Q: A lone aspartate stands out among the alanines and leucines of this site. It belongs to a DNA-binding PadR family transcriptional regulator from Polymorphobacter multimanifer.

The target sequence is MRSRKPSPQTVRVLAALLARAADWRYGYELTKEIGLPSGTLYPVLMRLADQGLLDAEWRASDRPGAPPRHAYRLSRTGVAFALASVDAAAATNTLPGATLA

The starting minibinder, of 87 residues, is GSPYITEEVRRSFRELIREVERELGVKFEERAEGVYSSYREGRSIIIILRERGKRPAVIVLFHPIPKEDQRKVMKLVRKFLRKVRAQ

Computed backbone of the complex, before any changes:
Amino acid sequence: MRSRKPSPQTVRVLAALLARAADWRYGYELTKEIGLPSGTLYPVLMRLADQGLLDAEWRASDRPGAPPRHAYRLSRTGVAFALASVDAAAATNTLPGATLA
Amino acid sequence: GSPYITEEVRRSFRELIREVERELGVKFEERAEGVYSSYREGRSIIIILRERGKRPAVIVLFHPIPKEDQRKVMKLVRKFLRKVRAQ
């Protein structure tokens, strides 16, 4: 299954991941950066991961005794998808902060 | 690839990236061919070289940077586009 036209919220998530594509990102960081509540963000991340567009990795918490947490980054396929999504959103002026020249 | 994104266009694009680095005092990394981003202290800039309508185009995504810096970047981007589209 492939998404051809991701939702505006999904494009915002993809853009944030693209900006730091080399870094593994925790969901709680992304909620703060993007301004999406966890109840919205985590389903987006899970769907992207299920589609093979994210790598997800269990990472030990930096707090003693806390359980591991998933960290995410764009997969190789995910980078291509994020670029196409940002391109389409910029062309229709539906991604805040994007300028097409 | 696109016949409208030649090696000369790509070379000029890398020069644009270096100009933006100097102008803003930031460092970019290439995330994919023609895709550069800089992230620092909650601020990011993504600059993407694309082909549209059989000519080079650029997408810039700003996540909260000062408007003055946005204007500086877009001035440099437009200068680059004028140069490479005149070919």
């Amino acid at each position: 299954m492939r998404s051809r036209k991701p939702s505006p919220q999904t494009v915002r998530v993809l853009a944030a991941l693209l900006a730091r594509a080399a870094d593994w990102r925790y969901g709680y960081e992304l909620t703060k950066e993007i301004g999406l509540p966890s109840g919205t963000l985590y389903p987006v991340l899970m769907r992207l991961a299920d589609q093979g567009l994210l790598d997800a990795e269990w990472r030990a918490s930096d707090r003693p005794g806390a359980p591991p947490r998933h960290a995410y980054r764009l997969s190789r396929t995910g980078v291509a998808f994020a670029l196409a999504s940002v391109d389409a959103a910029a062309a229709t002026n539906t991604l805040p902060g994007a300028t097409l020249a | 690839g696109s016949p409208y994104i030649t090696e000369e266009v790509r070379r000029s694009f890398r020069e644009l990236i270096r100009e933006v680095e100097r102008e803003l005092g930031v460092k970019f990394e290439e995330r994919a061919e023609g895709v550069y981003s800089s992230y620092r202290e909650g601020r990011s800039i993504i600059i993407i070289l694309r082909e549209r309508g059989k000519r080079p185009a650029v997408i810039v995504l700003f996540h909260p940077i000062p408007k003055e810096d946005q204007r500086k970047v877009m001035k440099l981007v437009r200068k680059f586009l004028r140069k490479v589209r005149a070919q």

How do they meet?

A: The binder's sheet lies against target helices carrying Ala19, Leu83 and that aspartate, Asp87, while its fourth strand pairs with the target's tail, Gly97 to Ala101. All structures and outcomes here are computed, with binding judged from modelled interfaces rather than measured.

Q: Each mutant is compared with the working design, the best binder so far. What does p.Arg50Lys do in strand three, where the arginine forms a salt bridge with target Asp87?

A: It is predicted to be helpful and is carried forward. Lysine keeps the charge and the bridge, so the contacts leave the gain unexplained.

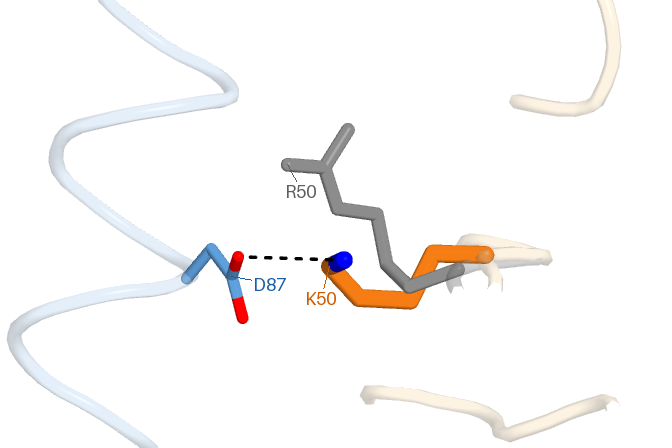
Binder p.Arg50Lys beside target Asp87, with the old side chain gray, the new one orange and target residues blue. Dashes in these pictures mark polar contacts in a single prediction; only those that persist from model to model count as bonds in the text.

Q: Leu61, in strand four, rests against target Val86, Leu95 and Ala98. What about p.Leu61Ile?

A: That is a predicted gain, and it joins the working design. Isoleucine touches the same residues; its branching near the backbone may suit a strand better.

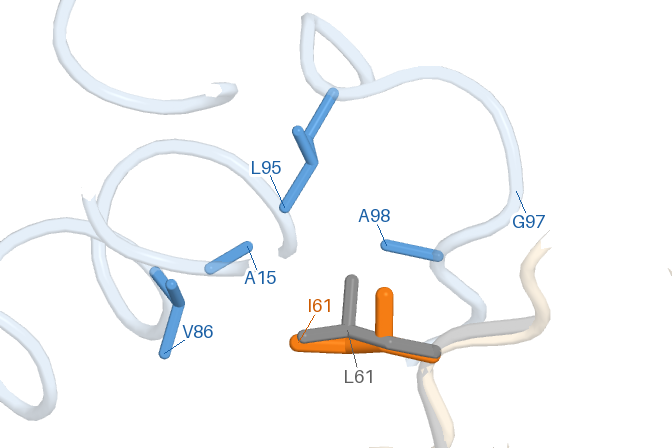
The p.Leu61Ile mutation near target Val86, Leu95 and Ala98.

Q: In the same strand, Ala57 only grazes target Leu100 and Ala101. How does p.Ala57Val fare?

A: It is predicted to impair binding. Valine does settle against Leu100, but the extra bulk may hinder the pairing with the tail.

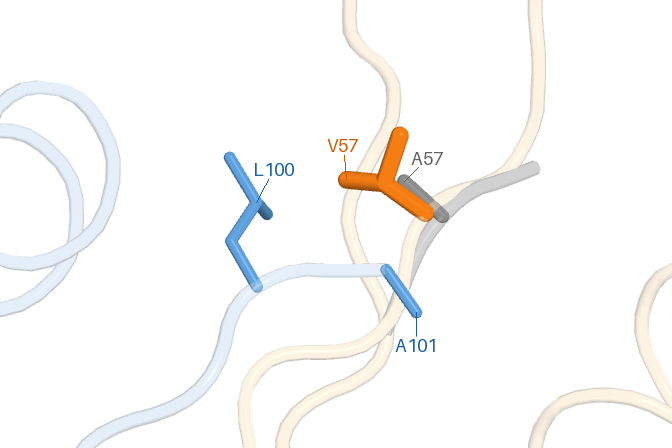
The p.Ala57Val mutation beside target Leu100 and Ala101.

Q: What if p.Ile46Val comes with p.Ile61Val? Ile46, in strand three, touches target Leu18 and Ala19, and Ile61 touches target Val86, Leu95 and Ala98.

A: The pair is predicted to be harmful. Val46 no longer reaches Leu18, nor Val61 Val86. Shorter side chains probably leave gaps, though neither mutation can be blamed alone.

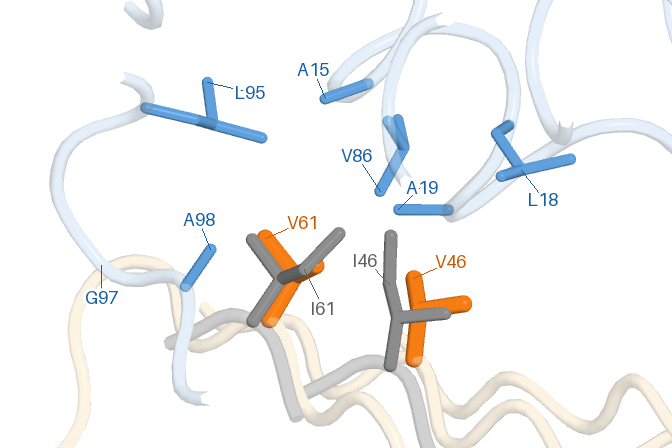
Mutations p.Ile46Val and p.Ile61Val near target Leu18, Ala19, Val86, Leu95 and Ala98.

Q: Tyr39, in strand two, leans on target Arg20, and Ser44, in strand three, brushes target Ala19. What comes of p.Tyr39Gln with p.Ser44Ile?

A: A large predicted loss. Ile44 meets target Ala16 and Ala19, but Gln39 makes no lasting contact. Losing the ring against Arg20 may matter, although the isoleucine could contribute.

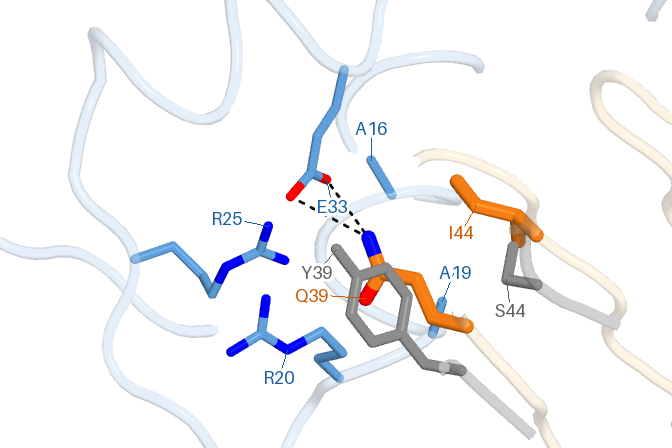
Mutations p.Tyr39Gln and p.Ser44Ile near target Ala16, Ala19 and Arg20.

Q: And p.Ile61Met, in the patch formed by target Val86, Leu95 and Ala98?

A: It is predicted to destabilize the complex severely. Methionine reaches target Ala15 but gives up Leu95. The patch seems to need a particular shape as well as a hydrophobic occupant.

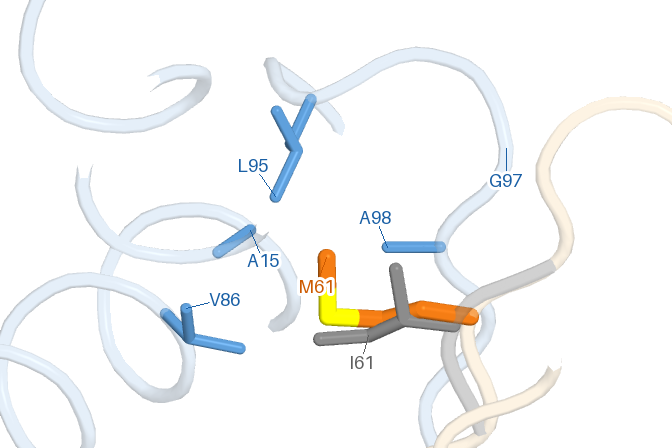
The p.Ile61Met mutation among target Ala15, Val86, Leu95 and Ala98.

Q: Lys50 lies against target Asp87 and bridges to it. What does the reversal, p.Lys50Arg, do?

A: It is predicted to be harmless, with no real change, so lysine stays. The bridge persists; binder Arg31 gains a hydrogen bond to the backbone of target Ala19, while binder Ile46 loses target Leu18. Either positive residue apparently serves, which tempers lysine's earlier advantage.

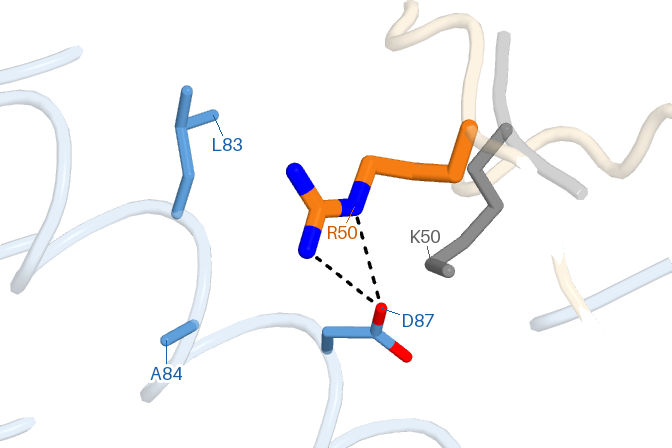
The p.Lys50Arg mutation near target Leu83 and Asp87.

Q: Ser37, in strand two, touches target Ala19 and hydrogen-bonds to its backbone. What happens with p.Ser37Tyr?

A: It is predicted to be very damaging. The mutant has no reliable placement on the target, probably because a ring cannot fit where the small hydroxyl sits.

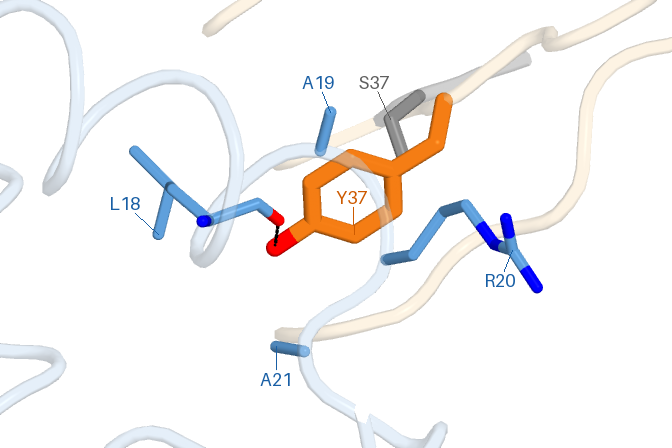
The p.Ser37Tyr mutation beside target Leu18, Ala19 and Arg20.

Q: Take p.Ile46Leu with p.Ala57Arg. Ile46 covers target Leu18 and Ala19, and Ala57 skims target Leu100 and Ala101.

A: Together they are predicted to impair binding greatly. Leu46 keeps only Leu18, and Arg57 meets Leu100. Binder Lys50 loses its bridge to target Asp87, and binder Arg52 leaves Leu100. Crowding near the tail is plausible, but the mutations' effects cannot be separated.

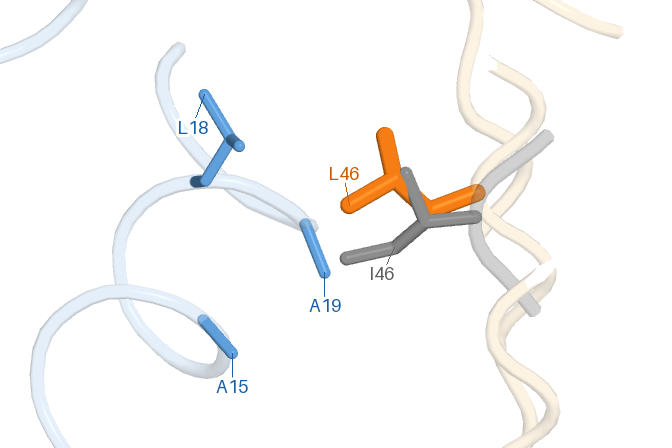
The p.Ile46Leu mutation beside target Leu18 and Ala19.

Q: Ile59, in strand four, sits against target Asp87 and Ala90. How about p.Ile59Met?

A: The result is a predicted loss. Methionine adds target Val86, and binder Arg31 gains contacts with target Ala19 and Ala21, but binder Arg52 loses its bridge to Asp87. The longer chain may disturb that charged cluster.

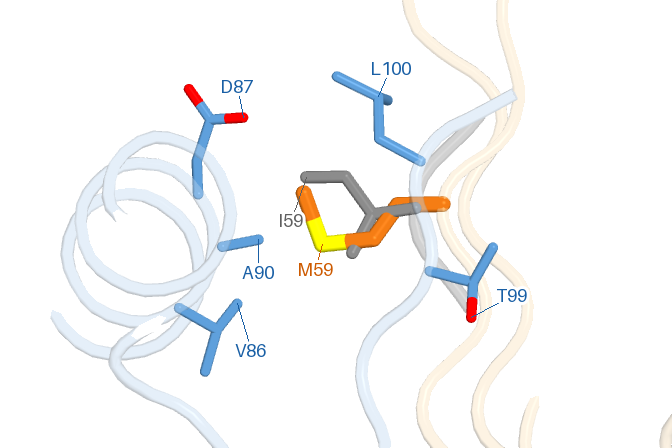
The p.Ile59Met mutation near target Val86, Asp87 and Ala90.

Q: Phe62 makes a backbone hydrogen bond with target Gly97. What follows from p.Phe62Ile?

A: It is predicted to be tolerated, making little difference, and is not kept. The bond survives, presumably because it needs no particular side chain. Binder Ile65 also meets Gly97, and binder Gln70 bonds to target Thr99, without net benefit.

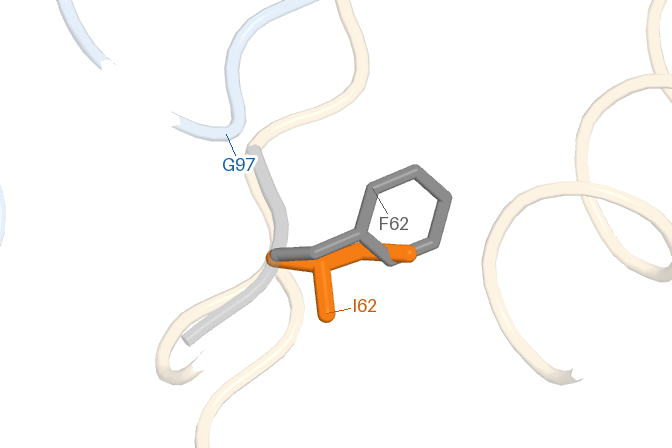
The p.Phe62Ile mutation beside target Gly97.

Q: Val60 pairs through its backbone with target Thr99. And p.Val60Arg?

A: A heavy loss is predicted, and the binder's position becomes uncertain. Valine favors strands, and a long, charged replacement may unsettle the one that holds the tail.

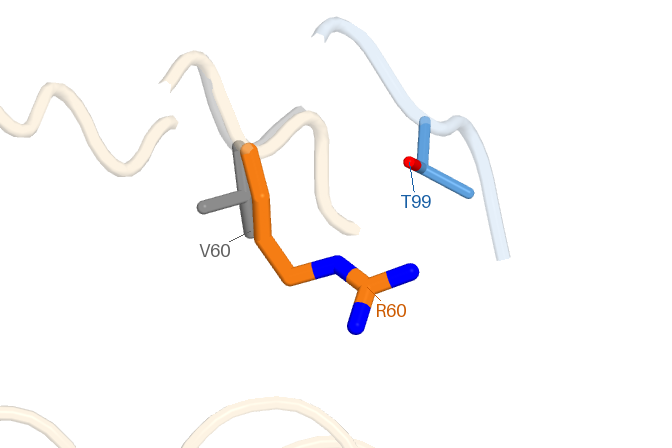
The p.Val60Arg mutation beside target Thr99.

Q: What does p.Ile59Ser do, where isoleucine meets target Asp87 and Ala90?

A: It is predicted to be very harmful, with no dependable arrangement of the complex. Small, polar serine probably leaves a hollow. Given the methionine result, this spot seems to prefer compact hydrophobic bulk.

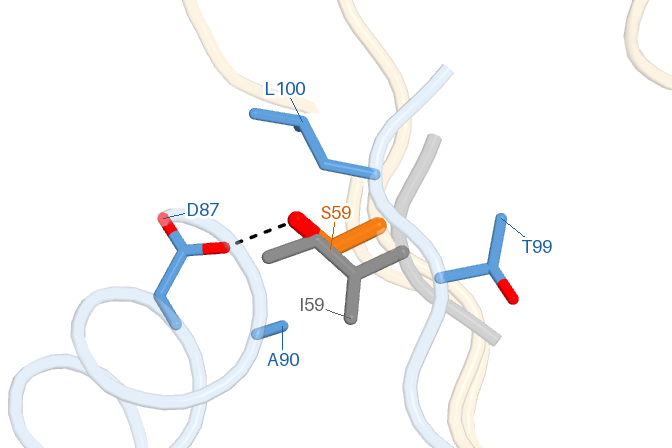
The p.Ile59Ser mutation near target Asp87 and Ala90.

Q: Consider p.Tyr39Asp with p.Phe62Leu, where tyrosine touches target Arg20 and phenylalanine's backbone bonds to target Gly97.

A: The combination is predicted to destabilize the complex sharply. Asp39 forms a salt bridge with Arg20 and Leu62 keeps the backbone bond, but binder Ile61 loses target Leu95. Since position 62 accepts isoleucine, the missing tyrosine is the likelier cause, though unproven.

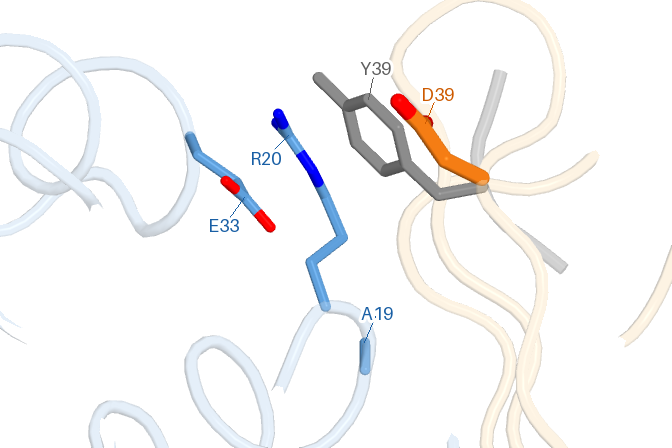
The p.Tyr39Asp mutation near target Arg20 and Glu33.

Q: Arg52, in strand three, bridges to target Asp87 and touches target Leu100. What about p.Arg52Phe?

A: It is predicted to be damaging. Phenylalanine keeps Leu100 but cannot form the bridge, suggesting that the charge matters.

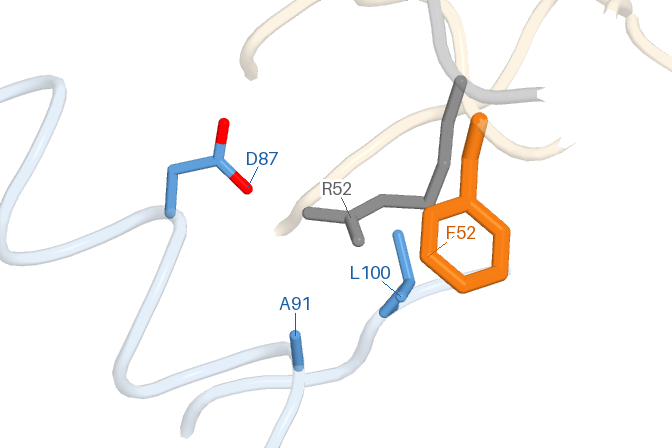
The p.Arg52Phe mutation near target Asp87 and Leu100.

Q: And p.Lys50Tyr, at the other salt bridge to target Asp87?

A: Here the predicted loss is large, and no convincing complex emerges. Tyrosine probably fails by removing the charge that lysine and arginine share while adding a rigid ring.

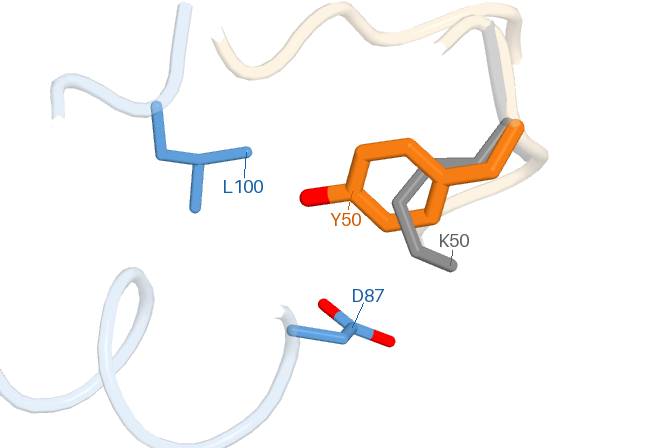
The p.Lys50Tyr mutant, laid onto the earlier design's pose, near target Asp87 and Leu100.

Q: How does p.Ile46Tyr fare against target Leu18 and Ala19, the isoleucine's partners?

A: It is predicted to impair binding badly, leaving the docking in doubt. The ring is probably too large for this close approach to the helix.

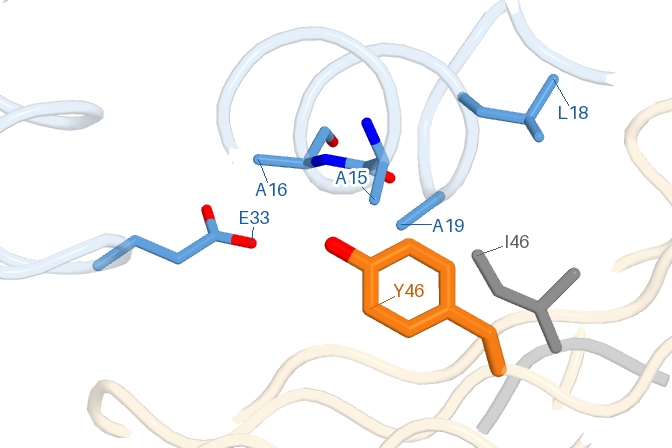
The p.Ile46Tyr mutation near target Ala15, Leu18 and Ala19.

Q: Arg31, in strand one, only skims target Leu18, Ala19 and Ala22, while Leu81, in the second helix, touches target Ala101. What do p.Arg31Gln and p.Leu81Ala do together?

A: They are predicted to improve binding, and both enter the working design. Gln31 nestles against target Ala19, Arg20 and Ala21, hydrogen-bonding to the backbone of Ala21 and Ala22. Binder Tyr39 gains hydrogen bonds to target Arg20 and Glu33. Ala81 has no stable contact, and binder Ile59 and Ile61 lose target Ala90 and Ala98, respectively. A neutral amide may suit this loop, but neither mutation is assessed alone.

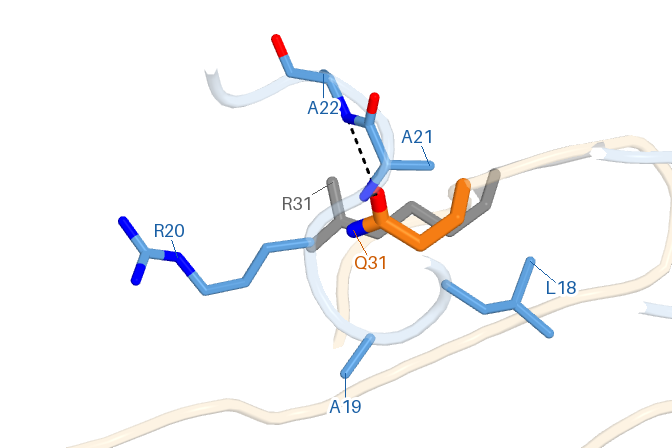
The p.Arg31Gln mutation beside target Ala19, Arg20, Ala21 and Ala22.

Q: With Tyr39 now touching and bonding to target Arg20 and Glu33, what does p.Tyr39Arg do?

A: It is predicted to be strongly harmful. Arg39 finds no steady partner, and the hydrophobic contacts shift, with binder Ile46 losing target Leu18 and binder Ile61 losing target Leu95. Repulsion from Arg20 may contribute, but every mutant lacking this tyrosine fares poorly, which points to the ring and its hydroxyl.

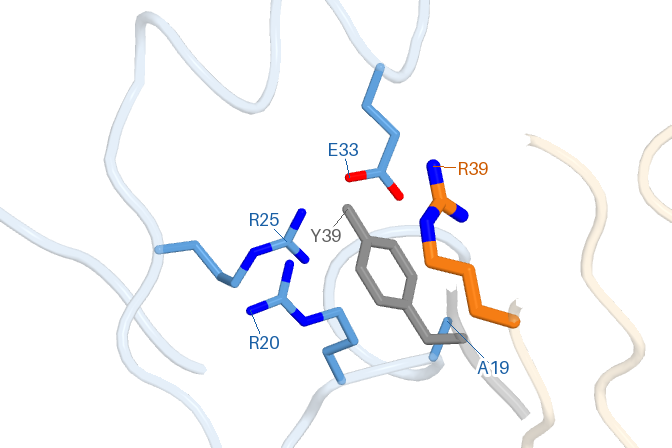
The p.Tyr39Arg mutation near target Arg20 and Glu33.

Q: Which design is best overall?

A: The one carrying p.Arg31Gln, p.Arg50Lys, p.Leu61Ile and p.Leu81Ala, a large predicted gain over the start, with a confidently modelled interface.

Its sequence is GSPYITEEVRRSFRELIREVERELGVKFEEQAEGVYSSYREGRSIIIILKERGKRPAVIVIFHPIPKEDQRKVMKLVRKFARKVRAQ

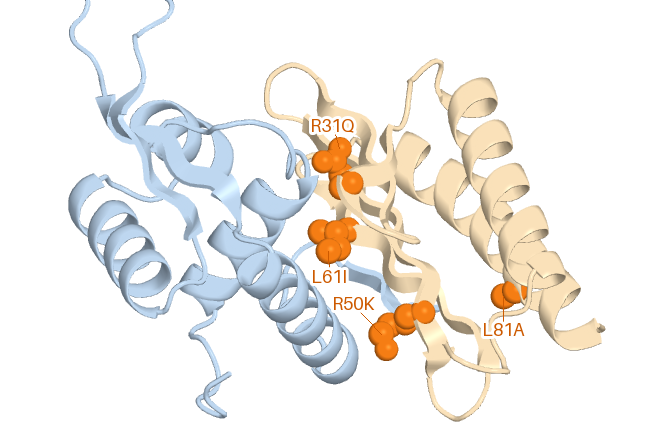
The whole final complex, target pale blue and binder pale orange, with side chains that differ from the start as orange spheres.

Q: What does this target want from a binder?

A: The predictions favor a strand whose backbone, at binder positions 58, 60 and 62, pairs with the target's tail, with valine at 60 and some freedom at 62. They favor isoleucine at 46, 59 and 61 against the target's helices and tail, and positive charges at 50 and 52 facing target Asp87. Around target Ala19 to Ala22, they favor serine at 37, tyrosine at 39 and glutamine at 31, the last seen only alongside alanine at 81.

They disfavor tyrosine at 37, 46 or 50, extra bulk at 57, arginine at 39 or 60, methionine at 59 or 61, and serine at 59. An added contact is not enough: several mutants gain one and are still predicted to bind less well.